# Substitutions in a minibinder against a Bacillus cereus group polyketide cyclase family protein

The target is a polyketide cyclase / dehydrase and lipid transport family protein from the Bacillus cereus group: MSFALEIVIQAPIDVVFDYVDNDEKIKEWSTLIVDNYYSSNVDIENPRVGDKYVSVQKIGKKTYEFEVKLLEHDAPFIVSVGGETNQGYSITTYMLEEHEEGTYSTYTYRRF

The starting design is an 86-residue minibinder: QRRRIIEIEIEEERDENGDLTLRIRIRLRLRDEDDADETAEELQERIRNLFKAFGFYDLFDFERAYNYILAAIAIYFALLDRRKRR

Co-folded model of the target and the binder:
């Protein structure tokens, strides 16, 4: 199962990337992500592939805790995370490109 | 929806195993900030209702798709606020 959302967002690419990659921004808009708890060796200011955290997510009326690993990070163009969920392994990817009207963004979700 | 802040197009595909893949195209446009009196909460509710009408079969997939749209809405309204302060 997979789906992709393609959105042209009328904002600079760095602003868009900050809204999708920055936990304080994410908490402003997300109804899904309640909080993220990072492993003690993670430097949130300097993400590295392989960084792990527990994402607390509210889906419907239930709250879940999923272990997540950073798979790809190249600001401001891409961030990808993956982990085991109650529906199997999943990968979430945000890809951004500069666009004449702002930012062309692609959100991809795949579960196995 | 006259302002076309959100245009949604859904395209179904099946991979070589017959598994369903959805491609959803959404356009968020800042047309005219003087006419944009809809609140972020009102826009979010309109989008949520549109997604319910599409009949996502799985609650988890629906919430994830909806959640990303909320990011786009938040950016739109943050930029609108900056214009109002100028």
């Amino acid at each position: 199962m997979s789906f992709a959302l393609e959105i042209v967002i009328q904002a600079p690419i760095d602003v868009v990337f900050d809204y999708v990659d920055n936990d304080e921004k994410i908490k402003e808009w997300s109804t899904l992500i309640v909080d993220n708890y990072y492993s003690s060796n993670v430097d949130i200011e300097n993400p590295r592939v392989g960084d792990k955290y527990v994402s607390v997510q509210k889906i419907g009326k239930k709250t879940y805790e999923f272990e997540v690993k950073l798979l790809e990070h190249d600001a401001p163009f891409i961030v990808s995370v993956g982990g085991e969920t109650n529906q199997g392994y999943s990968i979430t990817t945000y890809m951004l490109e500069e666009h004449e009207e702002g930012t062309y963004s692609t959100y991809t979700y795949r579960r196995f | 929806q006259r302002r076309r802040i959100i245009e949604i197009e859904i395209e179904e595909e099946r991979d070589e195993n017959g598994d369903l893949t959805l491609r959803i195209r959404i356009r968020l446009r800042l047309r005219d900030e003087d006419d944009a009196d809809e609140t972020a909460e009102e826009l979010q509710e309109r989008i949520r209702n549109l997604f319910k009408a599409f009949g996502f079969y799985d609650l988890f997939d629906f919430e994830r798709a909806y959640n990303y749209i909320l990011a786009a809405i938040a950016i739109y309204f943050a930029l609108l606020d900056r214009r109002k302060r100028r």

The site has two main parts. The binder's second strand pairs with the target's N-terminal strand through backbone hydrogen bonds to Ser2, Ala4 and Glu6. Next to it, the binder's second helix lies across a largely hydrophobic target surface that includes Phe3, Leu5, Ile7, Trp29 and Tyr107, with its first turn near the target's Ile59, Gln87 and Arg111.

All structures and outcomes here are predictions from a structural model, plausible but not checked by experiment.

## Trial 1: Y68A

Y68A scores far above the starting design. Tyr68, on the binder's second helix, rests against the target's Leu5, Ile7, Tyr94 and Tyr107 and hydrogen bonds to Ser105. Alanine keeps only the Tyr107 contact. Elsewhere, binder Phe51 and Phe56 now reach target Phe3 and Met1, while binder Asn67 loses some contact with the target's Ser30 and Thr31.

Despite its many contacts, the tyrosine may be too bulky to let the helix settle. The Ala68 design becomes the baseline, the running best on which further substitutions are made.

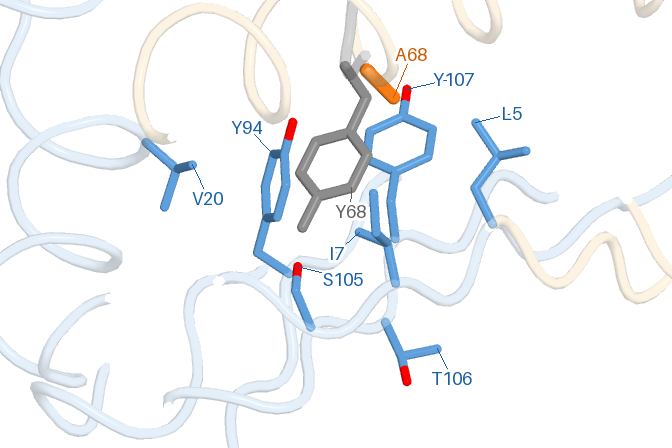
Y68A among target residues including Leu5, Ile7, Tyr94 and Tyr107, with the old side chain gray, the new one orange and the target's residues blue. In every panel, a dashed line is a polar contact in that particular model; some don't hold up in repeat predictions, and the text doesn't count them.

## Trial 2: L20M+I75L

L20M+I75L scores about level with the baseline and is not kept. Binder position 20, on the pairing strand, only grazes the target as either residue. On the helix, Leu75 retains isoleucine's contacts with target Ile9 and Tyr19 and trades Val16 for Trp29. Other contacts come and go, suggesting an even exchange of hydrophobic packing.

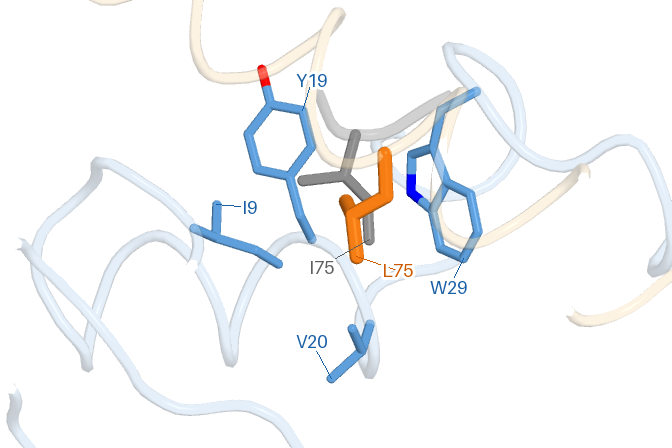
I75L with target Ile9, Tyr19, Val20 and Trp29, the old binder laid onto the new pose.

## Trial 3: R64L

With R64L, the design scores far below the baseline. The binder's Arg64 extends from the helix to lie against target Tyr109 and hydrogen bond to Gln57. With leucine, the binder cannot be placed reliably, so there are no new contacts to read. A shorter, nonpolar side chain probably lacks both the reach and the polar tip this spot calls for.

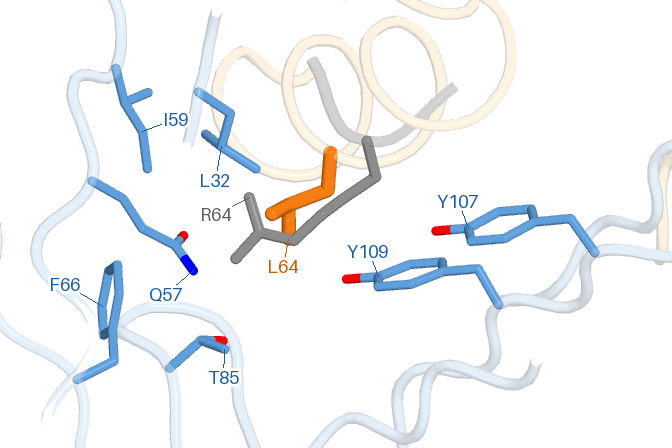
R64L with target residues including Leu32, Gln57 and Tyr109.

## Trial 4: R25H+A74W

R25H+A74W makes no real difference, and the baseline stands. On the binder strand, His25 still touches target Glu6 but gives up arginine's salt bridge. On the helix, Trp74 meets target Trp29 just as alanine does, so the large ring finds no additional partner. Both changes may be neutral, or their effects may cancel.

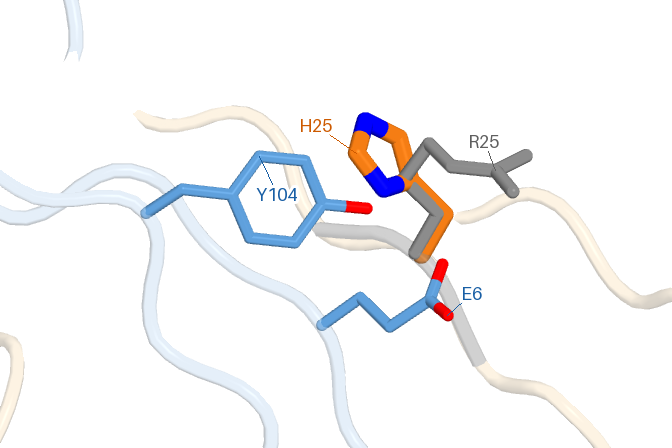
R25H beside target Glu6 and Tyr104.

## Trial 5: A68Q

A68Q scores far below the baseline. The binder's Ala68 sits against target Tyr107, whereas the glutamine design has no dependable predicted arrangement. Tyrosine and glutamine both fare much worse than alanine here, which points to limited room. Burying a polar amide among hydrophobic residues could add to the cost.

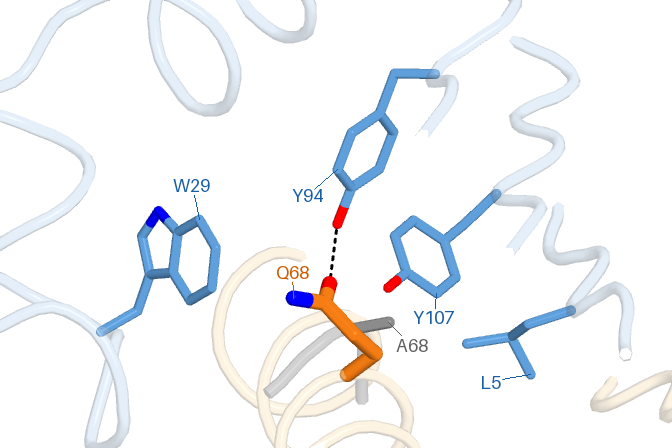
A68Q with target Leu5, Trp29, Tyr94 and Tyr107.

## Trial 6: E63D+R64K

The pair E63D+R64K scores far below the baseline, although both charges are preserved. No trustworthy complex emerges. In the baseline, binder Glu63 only brushes target Leu32, Ile59 and Gly60, while Arg64 engages target Gln57 and Tyr109. Given the R64L result, losing arginine's flat, hydrogen-bonding guanidinium group is the likelier cause, but this trial does not separate the two substitutions.

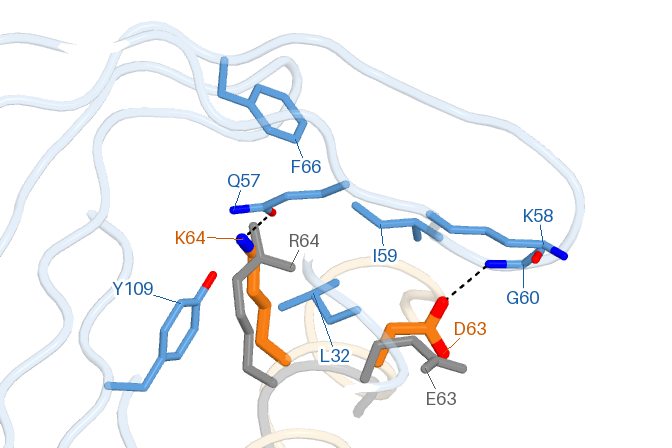
E63D and R64K with target residues including Gln57, Ile59, Gly60 and Tyr109.

## Trial 7: L70P

L70P scores below the baseline. The binder's Leu70 leans on target Thr31; proline loses that contact and only skims Trp29. Proline also lacks the backbone NH needed for helical hydrogen bonding, so strain in the middle of the helix may contribute.

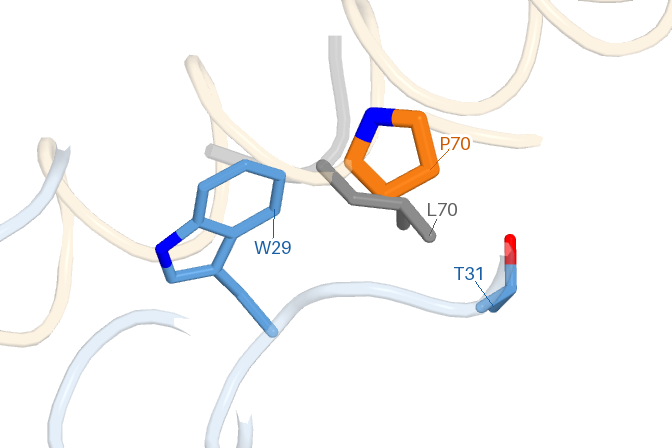
L70P next to target Trp29 and Thr31.

## Trial 8: L79D

The L79D design scores below the baseline. Binder position 79, toward the far end of the helix, touches target Ala11 as either residue. A carboxylate is presumably a poorer partner than leucine for that methyl group. Binder Phe51 also loses target Phe3, and the contacts gained by binder Leu22 and Asn67 evidently do not compensate.

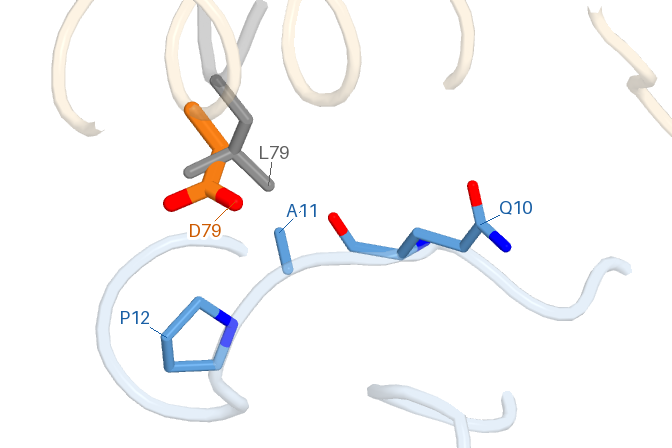
L79D by target Gln10, Ala11 and Pro12.

## Trial 9: L22M

L22M scores far below the baseline. The binder's Leu22 makes backbone hydrogen bonds with target Ser2 and Ala4, but Met22 is left in only faint contact with Ser2 and Phe3. Binder Thr21 loses its hydrogen bond to target Ser2, and binder Phe51 comes away from Phe3. Methionine offers the same backbone groups, so the effect is probably indirect: branched leucine may hold this end of the strand in position for pairing.

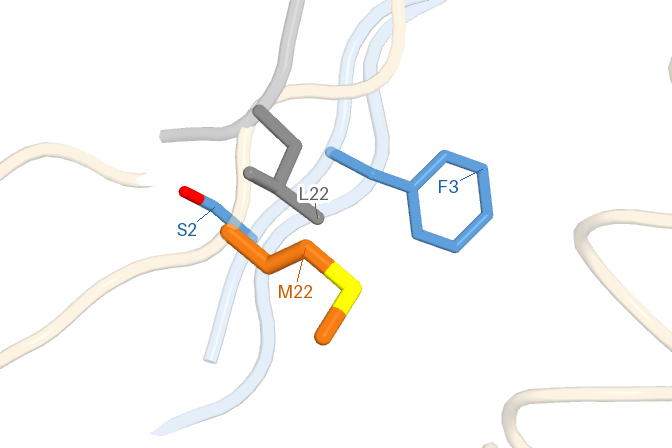
L22M alongside target Ser2 and Phe3.

## Trial 10: R25K

R25K scores on a par with the baseline and is not carried forward. Binder Lys25 touches target Glu6 without forming arginine's salt bridge. Together with the histidine trial, this suggests that the bridge adds little, as is common for ion pairs exposed to water.

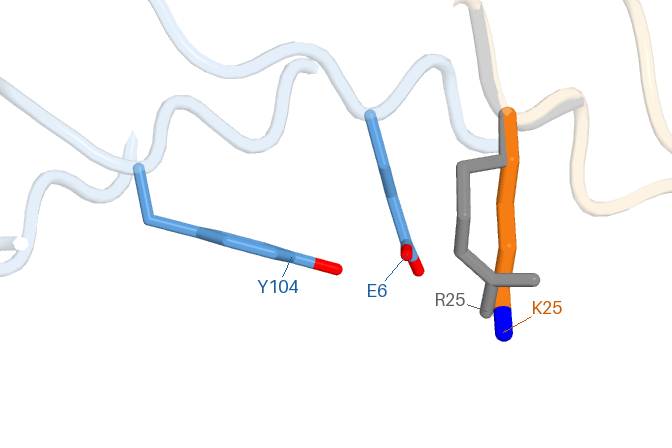
R25K with target Glu6 and Tyr104.

## Trial 11: N67D+Y76Q

N67D+Y76Q scores above the baseline, and both helix substitutions are carried forward. Like asparagine, binder Asp67 lies against target Trp29 and Leu32 and hydrogen bonds to Ser30. Binder Tyr76 has no consistent partner, while Gln76 lightly touches target Val8, Ile9 and Gln10. Aspartate may be the better hydrogen bond acceptor, or glutamine may suit the edge of the site, but neither can be credited alone.

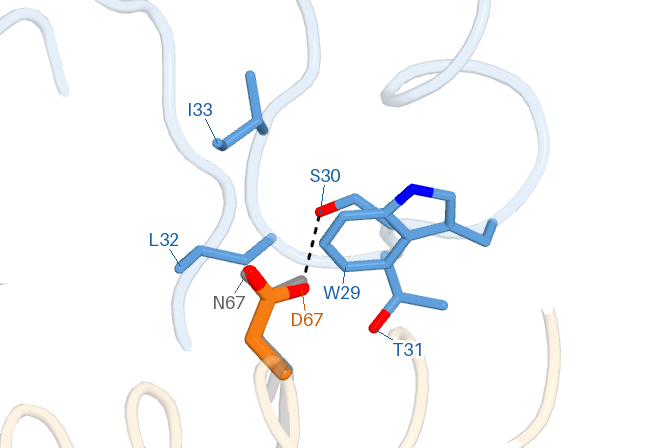
N67D against target Trp29, Ser30, Thr31, Leu32 and Ile33.

## Trial 12: I26A

I26A scores far below the new baseline. On the binder strand, Ile26 covers target Leu5 and Ile7. Alanine keeps the backbone hydrogen bonding to target Glu6 and the Ile7 contact but no longer reaches Leu5, and several contacts shift elsewhere. Although binder Ile24 picks up Leu5, the strand appears to need hydrophobic bulk at position 26 as well as backbone pairing.

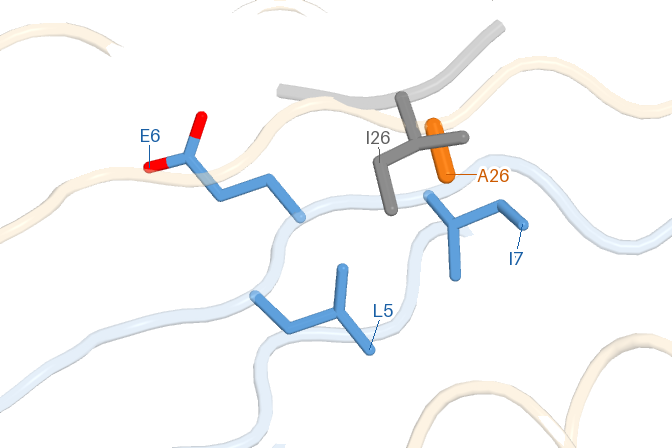
I26A opposite target Leu5, Glu6 and Ile7.

## Trial 13: R82Y

With R82Y, the design scores above the baseline and replaces it. Position 82 is near the end of the binder helix, and neither residue touches the target consistently, so direct contacts do not explain the gain. Farther away, binder Leu20 gains backbone pairing with target Ser2, binder Asp61 shifts from target Tyr109 toward Gln87 and Arg111, and binder Ile69 loses target Leu5. An indirect effect on how the binder sits is possible.

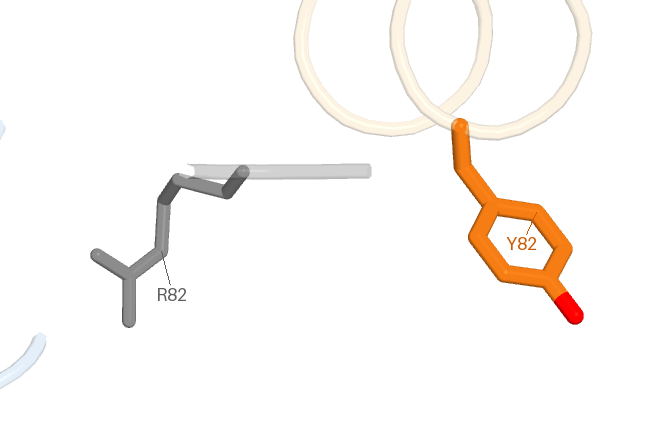
R82Y with the old binder laid onto the new pose and no target residue close enough to draw.

## Trial 14: L28R+L70I

L28R+L70I scores far below the baseline. Binder Leu28, on the strand, contacts target Ile7, and binder Leu70 contacts Trp29 and Thr31; after the substitutions, the binder's placement is uncertain. Arginine brings charge to a hydrophobic contact, and beta-branched isoleucine suits a helix less well than leucine. Either or both could be responsible.

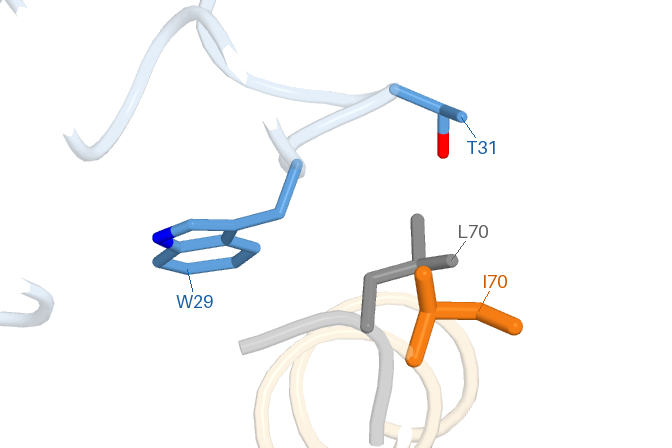
L70I near target Trp29 and Thr31.

## Trial 15: I24Q+R64L

Combining I24Q+R64L gives a design that scores far below the baseline, with no reliable model of the complex. In the baseline, binder Ile24 pairs with the backbone of target Ala4 and Glu6, while binder Arg64 touches Phe3, Leu32 and Tyr109 and hydrogen bonds to Gln57. R64L alone is very damaging on an earlier baseline, so this result says little about I24Q.

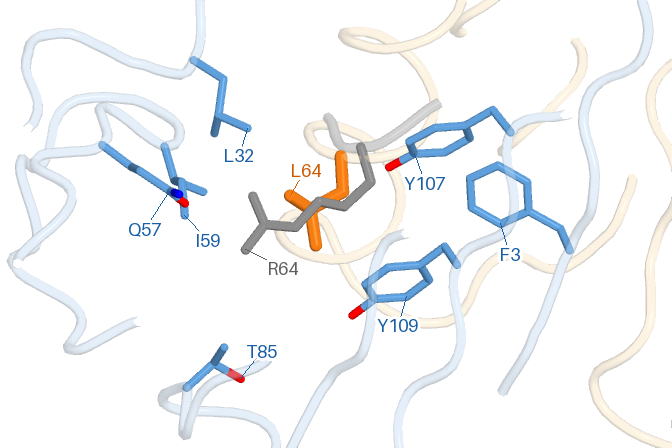
R64L amid target residues including Phe3, Leu32, Gln57 and Tyr109.

## Trial 16: D67I

D67I scores far below the baseline. Binder Ile67 keeps the contact with target Leu32 but loses Trp29 and the hydrogen bond to Ser30, and packing rearranges elsewhere. Asparagine and aspartate both make that bond, so this target loop seems to prefer a short polar partner.

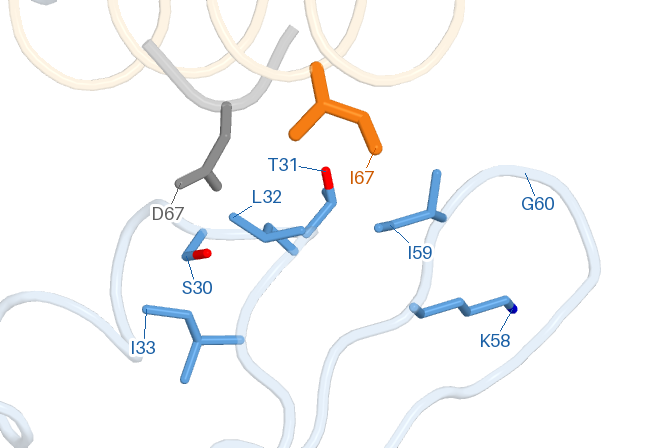
D67I with target residues including Ser30, Thr31, Leu32 and Ile59.

## The overall best design

The best design carries N67D+Y68A+Y76Q+R82Y, scores far above the start and has a confidently predicted interface: QRRRIIEIEIEEERDENGDLTLRIRIRLRLRDEDDADETAEELQERIRNLFKAFGFYDLFDFERAYDAILAAIAIQFALLDYRKRR

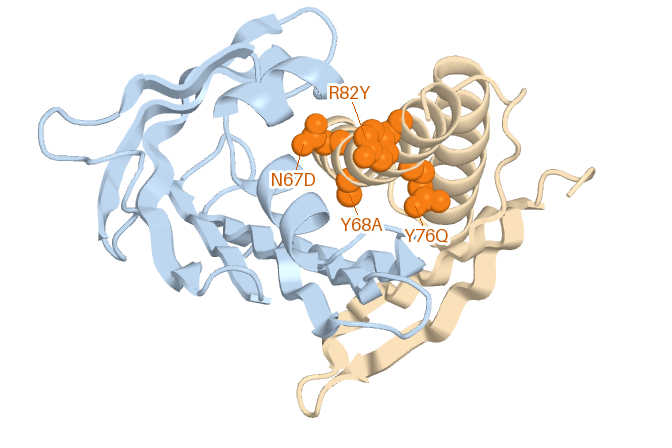
The whole final complex, with the target pale blue, the binder pale orange and the side chains that differ from the start as orange spheres.

## What this target wants from a binder

The predictions favor a strand that pairs with target Ser2, Ala4 and Glu6 through binder positions 20, 22, 24 and 26. Leucine is preferred to methionine at 22, and isoleucine to alanine at 26, over target Leu5 and Ile7. The salt bridge from binder position 25 looks dispensable.

On the binder helix, they favor arginine at 64 to reach target Gln57 and Tyr109, a short hydrogen-bonding residue at 67 for target Ser30, and a small alanine at 68 against target Tyr107. Binder Phe60, Leu70, Ile75 and Leu79 supply hydrophobic packing, though Phe60 is never varied. Gln76 and Tyr82 belong to the favored design, but the first is not tested alone and the second has no steady target contact.

The changes to avoid, as modelled, are larger side chains at binder position 68, loss of Arg64, isoleucine at 67, proline at 70 and aspartate at 79. Even a conservative substitution can be costly where it disturbs the strand pairing.